Biochemist: How does a binder grip a surface where greasy side chains lie among charged ones, whose burial costs them their water? The target is a flavodoxin domain-containing protein from Kandleria, and the binder is a nanobody, with both chains numbered sequentially.

The target sequence is MNIAVVNLGKSHQIKTLADDMARQARTYMREAADFSSTEHADLLLVGFDTRFFNKKREREVFSFLSRLNREHINNVALFSVYSHSNKMMKHVVSYCQKQDLPLLRDLYSVQVSFSKELPPSVLQGGRVYVDDMVNIVNNYY

The starting nanobody is QLQLVESGGGLVQAGGSMRLSCAASKNFFYFIMGWHRQAPGKQRELVAKIRFEDTDYADSVKGRFTISRDNTKNTVYLQMNSLKVEDTAVYYCAARISDGKDPYWGQGTQVTVSS

Folding the sequences together gives this model.
């Protein structure tokens, strides 16, 4: 199974979470520039962060997602951290649906403080989420 | 898909105690687990929720109800103490991902508090 983890966020918190999830999936955390639009993935995990609703940040996420298609990407899973508003996740899910991307039903989104290290439980939740998404993709057939 | 099955409901006298259980079909650690209730003629309302170490309660049950979980049994509990007639409702176990996905629901268990 080909698994990719792409982090679109800038905070230390999302980078830590994405890196830990990538290690769980036995791969590397990547940035948008390092992920080719022709690259194959059975499972693509896409992470982002938000403090307050921000249309510019939202458009950056949409720009990345617009490069994806079903020919190369079999399943998309979303994860995020936020501090004040999780409105951006709702908008990103809507965008994935409108673009007919193969979005998995369950998301991993957690409210955090951007002034503190992530609690160990948030990292453990991310590992369980990765394993669950891998199991769903494996059991599709 | 996550399946949830409630148990432990029934008839209890006011001032009594009751413990509800919710068995999940798989590891739910990353979900927000909760209990909701719906009294006759009322809207379904959140009673308690738990994620990781964080718990939250409706004001009407604070100090009387305790939500807990056993991750090794994939089970969530609601301990209800000092029960009042107003606590009479169907109690539902719910699992949700934060932000607007439809929750997974159990079928509910009836709790009836008699005076």
């Amino acid at each position: 199974m080909n698994i990719a983890v792409v982090n679109l966020g800038k905070s230390h918190q999302i980078k830590t979470l994405a890196d830990d999830m990538a290690r769980q999936a036995r791969t590397y955390m990547r940035e948008a520039a390092d992920f080719s639009s022709t690259e194959h993935a059975d499972l693509l995990l896409v992470g982002f962060d938000t403090r307050f609703f921000n249309k510019k940040r939202e458009r950056e996420v949409f720009s990345f997602l617009s490069r994806l298609n079903r020919e190369h990407i079999n399943n998309v899973a979303l994860f995020s951290v936020y501090s004040h508003s999780n409105k951006m996740m709702k908008h990103v899910v809507s965008y994935c649906q409108k673009q007919d991307l193969p979005l998995l039903r369950d998301l991993y989104s957690v409210q955090v403080s951007f002034s503190k290290e992530l609690p160990p439980s948030v990292l453990q939740g991310g590992r369980v989420y990765v394993d669950d998404m891998v199991n769903i993709v494996n059991n599709y057939y | 898909q996550l399946q949830l099955v409630e148990s432990g409901g029934g008839l209890v006298q006011a001032g009594g105690s009751m413990r509800l259980s919710c068995a999940a079909s798989k590891n739910f650690f990353y979900f927000i687990m909760g209990w909701h209730r719906q009294a006759p003629g009322k809207q379904r309302e959140l009673v308690a929720k738990i994620r990781f170490e964080d718990t939250d309660y409706a004001d009407s049950v604070k100090g009387r109800f305790t939500i807990s979980r056993d991750n090794t049994k994939n089970t969530v509990y609601l301990q209800m103490n000092s029960l009042k007639v107003e606590d009479t409702a169907v109690y539902y176990c719910a699992a949700r991902i934060s932000d607007g996905k439809d929750p997974y629901w159990g079928q509910g268990t009836q709790v009836t508090v008699s005076s």

Structural biologist: The site spans helices, a strand and loops. The binder's CDR1 lies mainly along the target helix bearing V128 and D132, CDR2 meets the strand at target Y108 and S109, and CDR3 covers target R105 to L107. All structures and binding effects here are computed predictions, not experimental findings.

Biochemist: Does binding go down after D99P?

Structural biologist: Yes, predicted binding falls sharply. D99 in CDR3 only grazes target K90, yet the proline variant cannot be placed reliably. That small contact hardly explains the loss; proline may distort the loop by restricting its backbone.

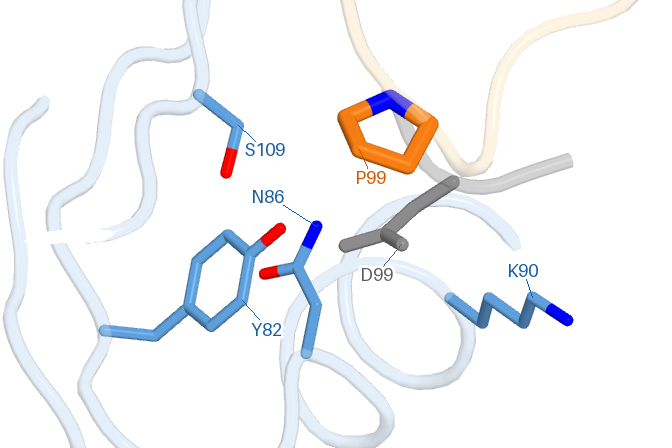
D99P overlaid on the earlier pose, with the old side chain gray, the new one orange, and target Y82, N86, K90 and S109 blue. Throughout, dashed lines are the polar contacts of just the one model drawn; the text follows the consensus of the predictions, so the two can differ.

Biochemist: How does P103Y bind compared with the starting design?

Structural biologist: Far more weakly, by prediction. P103 in CDR3 just brushes target R105, and with tyrosine no dependable binding arrangement emerges. Here the proline's rigidity may help shape the loop.

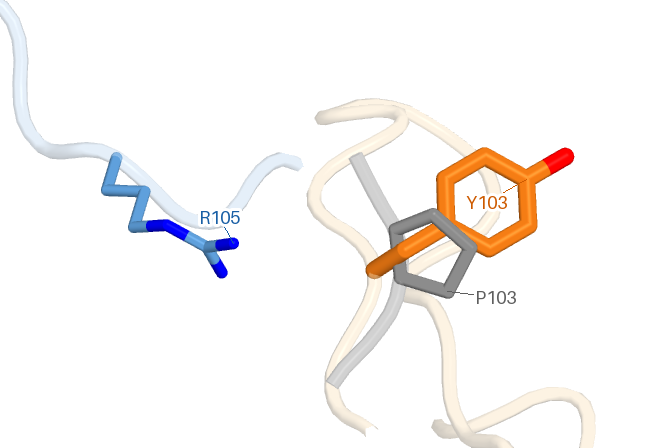
P103Y overlaid on the earlier pose, beside target R105.

Biochemist: Where should Y30V rank?

Structural biologist: Far below the start in predicted binding. Y30 in CDR1 nestles against target Y108, G125, V128, Y129 and D132, and hydrogen-bonds to that aspartate. The valine variant has no clear placement, plausibly because it lacks both the ring's reach and its hydroxyl.

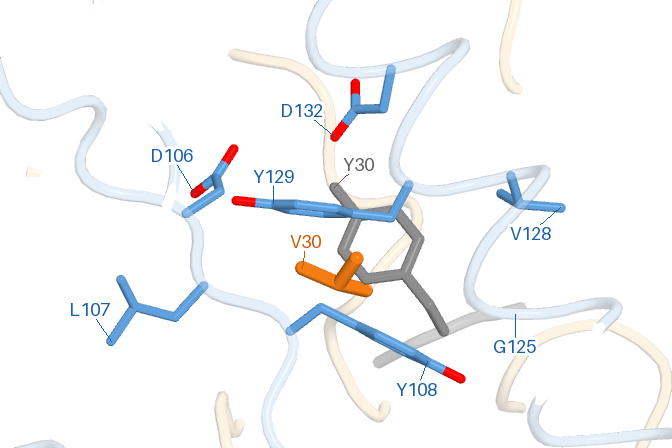
Y30V among target Y108, G125, V128, Y129 and D132.

Biochemist: If the binder carried G100L, would binding get stronger?

Structural biologist: Yes, it is predicted to strengthen, and this variant becomes the current lead. Glycine at this CDR3 position makes no lasting contact, whereas leucine rests against target M89 and K90. It probably buries nonpolar surface, since even lysine offers a hydrocarbon stem below its charge.

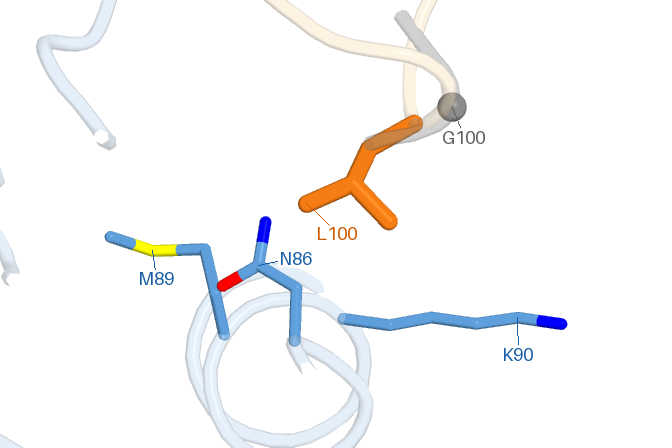
G100L beside target N86, M89 and K90.

Biochemist: Should I expect F52L to leave binding intact?

Structural biologist: Expect it to become much worse. F52 in CDR2 lies against target Y108, S121 and V122, and with leucine the binder's position becomes uncertain. Leucine is still greasy, so the flat ring's shape may be what matters.

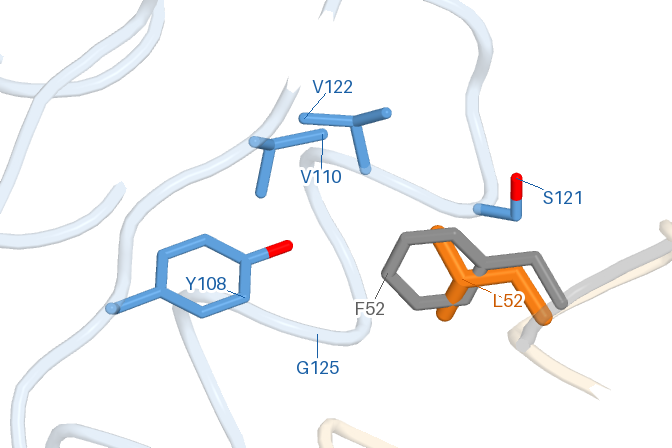
F52L near target Y108, V110, S121 and V122.

Biochemist: Does binding drop with F29Q?

Structural biologist: Yes, predicted binding drops. In the current lead, F29 of CDR1 covers target S121, Q124, G125 and V128; glutamine keeps only V128. A ring probably suits the flat patch that glycine leaves on a helix better than a flexible amide does.

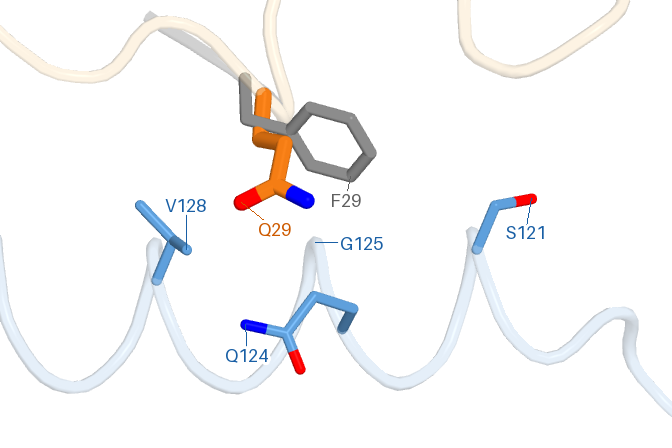
F29Q beside target S121, Q124, G125 and V128.

Biochemist: Describe how F52M compares with the current lead.

Structural biologist: It is modelled to bind far more weakly. Methionine still reaches target Y108 and S121 but loses V122. Like leucine, it seems unable to fill the space as phenylalanine does.

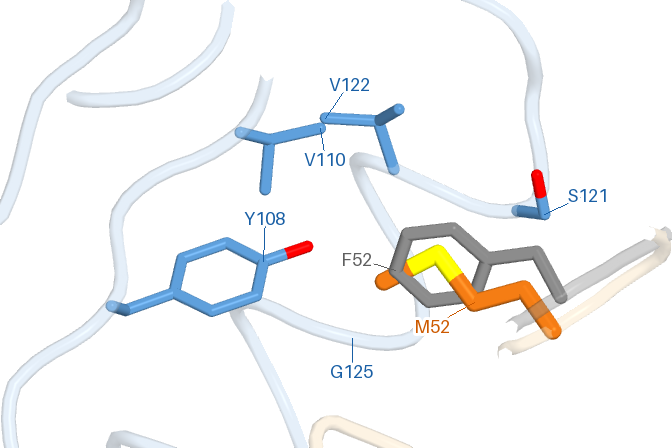
F52M near target Y108, V110, S121 and V122.

Biochemist: How should Y30F be ranked?

Structural biologist: Far below the current lead in the predictions, with no trustworthy placement. Phenylalanine keeps the ring and removes only the hydroxyl, which suggests that the hydrogen bond to target D132 is important.

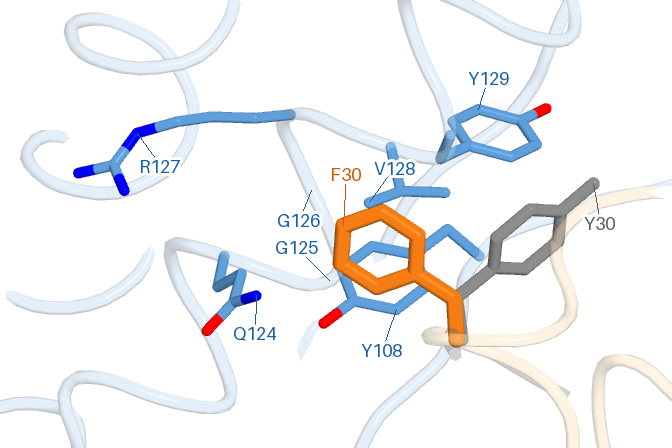
Y30F overlaid on the earlier pose, near target Y108, G125, V128 and Y129.

Biochemist: Would L100W strengthen binding?

Structural biologist: Yes, computed binding improves, and W100 is carried forward. Tryptophan keeps leucine's contacts with target M89 and K90 and adds V93 and L107. Its broad ring appears to span a nonpolar patch between helix and loop that leucine only partly covers.

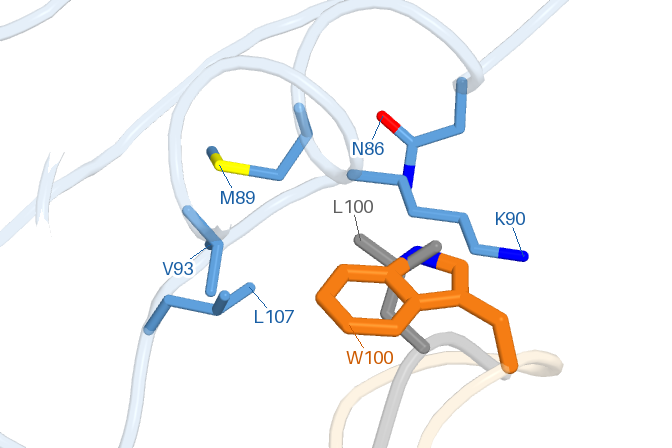
L100W among target M89, K90, V93 and L107.

Biochemist: Does I97T leave binding intact, or alter it?

Structural biologist: It alters predicted binding for the better, so T97 joins W100 in the current lead. Both side chains at this CDR3 position touch target D106 and L107, so the contacts don't explain the gain. A smaller, more polar residue may be a better neighbour for the aspartate.

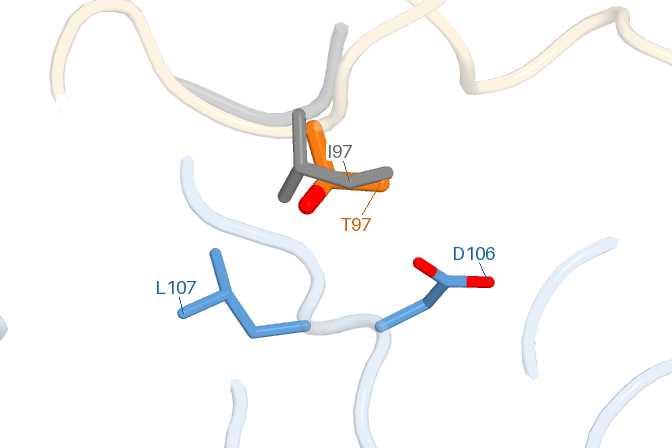
I97T beside target D106 and L107.

Biochemist: After R51F, does binding go down?

Structural biologist: Yes, steeply, in the prediction. R51 in CDR2 hydrogen-bonds to the backbone of target S109. Phenylalanine's side chain cannot make that bond, which may be why the variant finds no convincing fit.

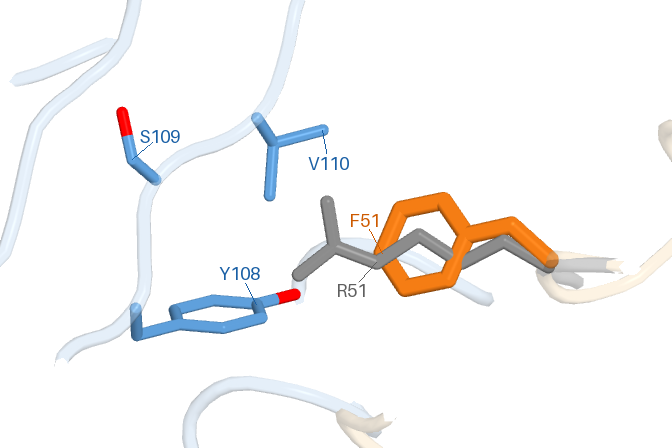
R51F overlaid on the earlier pose, beside target Y108, S109 and V110.

Biochemist: How does Y30S compare with the current lead?

Structural biologist: It is expected to bind far more weakly, and its placement is unresolved. Serine has a hydroxyl, but is probably too short to reach target D132 or replace the ring against target Y108 and Y129.

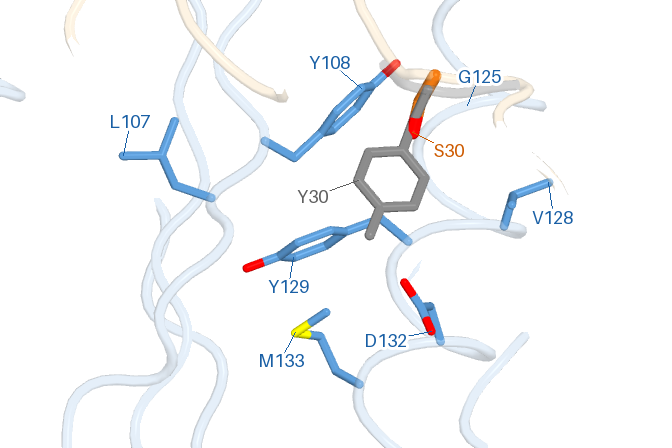
Y30S overlaid on the earlier pose, near target Y108, V128, Y129 and D132.

Biochemist: Where does T97Y rank?

Structural biologist: Far below the current lead in modelled binding. Tyrosine still touches target D106 and L107 and adds a hydrogen bond to the backbone of target R105, while binder K26 gains a salt bridge to target D106. But binder F31 and Y104 no longer pack against that aspartate, and binder D102 loses its backbone hydrogen bond to target R105. The bulky ring seems to disturb its neighbours at a cost the new bonds cannot repay.

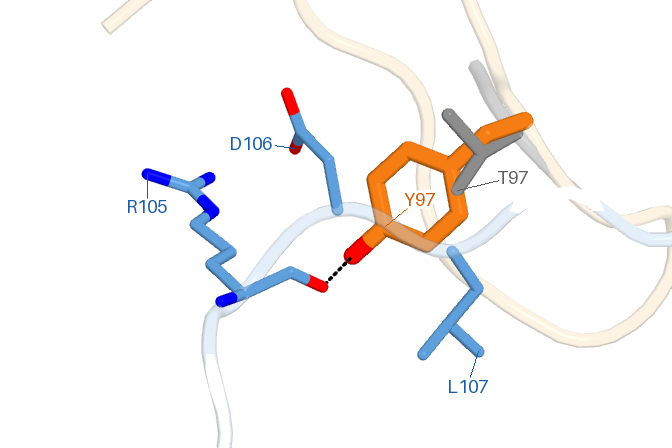
T97Y beside target R105, D106 and L107.

Biochemist: With Y30W, would binding get stronger?

Structural biologist: No, it is predicted to weaken greatly, leaving no well-defined complex. Tryptophan may be too wide for tyrosine's place between target Y108 and the helix, and it cannot offer the same hydroxyl to target D132.

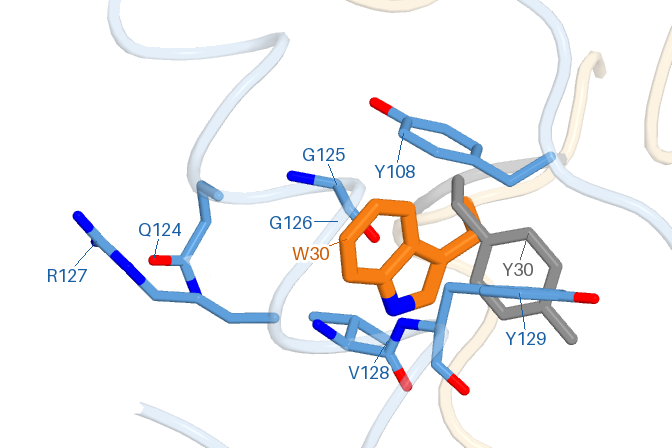
Y30W overlaid on the earlier pose, near target Y108, G125, V128 and Y129.

Biochemist: Should I expect W100E to alter binding?

Structural biologist: Yes, for the worse, by prediction. Glutamate keeps target M89 and K90 but gives up V93 and L107. Binder T97 also loses target L107, although binder Y104 gains a hydrogen bond to target R105. A negative charge near target K90 apparently cannot replace the ring's nonpolar coverage.

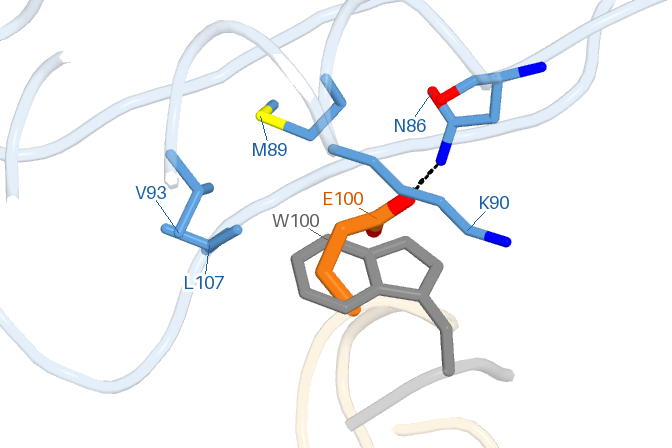
W100E among target M89, K90, V93 and L107.

Biochemist: Which design ranks highest overall?

Structural biologist: The one carrying I97T+G100W, which has a confidently modelled interface and is predicted to bind far better than the start.

Its sequence is QLQLVESGGGLVQAGGSMRLSCAASKNFFYFIMGWHRQAPGKQRELVAKIRFEDTDYADSVKGRFTISRDNTKNTVYLQMNSLKVEDTAVYYCAARTSDWKDPYWGQGTQVTVSS

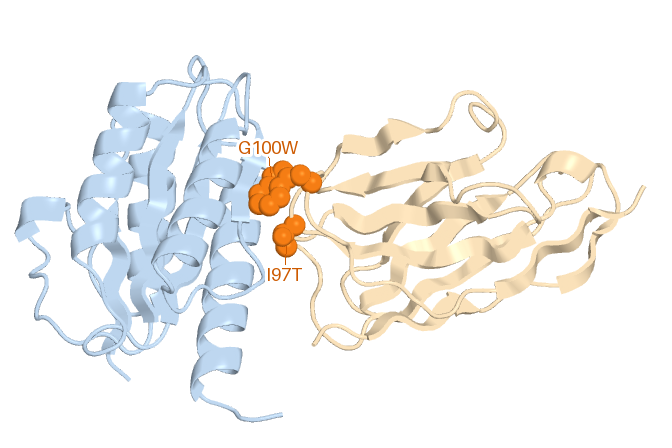
The whole complex, with the target pale blue, the binder pale orange and the I97T+G100W side chains as orange spheres.

Biochemist: So what does this target want from a binder?

Structural biologist: The predictions favor well-fitted aromatic rings supported by specific hydrogen bonds. Binder F29 covers the helix around target G125, F52 sits by target Y108 and V122, and W100 spans target M89, K90, V93 and L107. Binder position 30 appears to need tyrosine's ring and its hydroxyl for target D132, while R51 bonds to the target strand's backbone. At binder position 97, small, polar threonine is preferred beside target D106.

They disfavor replacing those rings with smaller or more flexible side chains, swapping Y30 even for phenylalanine or tryptophan, removing the hydrogen-bond donor at 51, or crowding position 97. They also warn against adding proline at 99 or replacing it at 103, where CDR3 makes little contact but its shape may matter.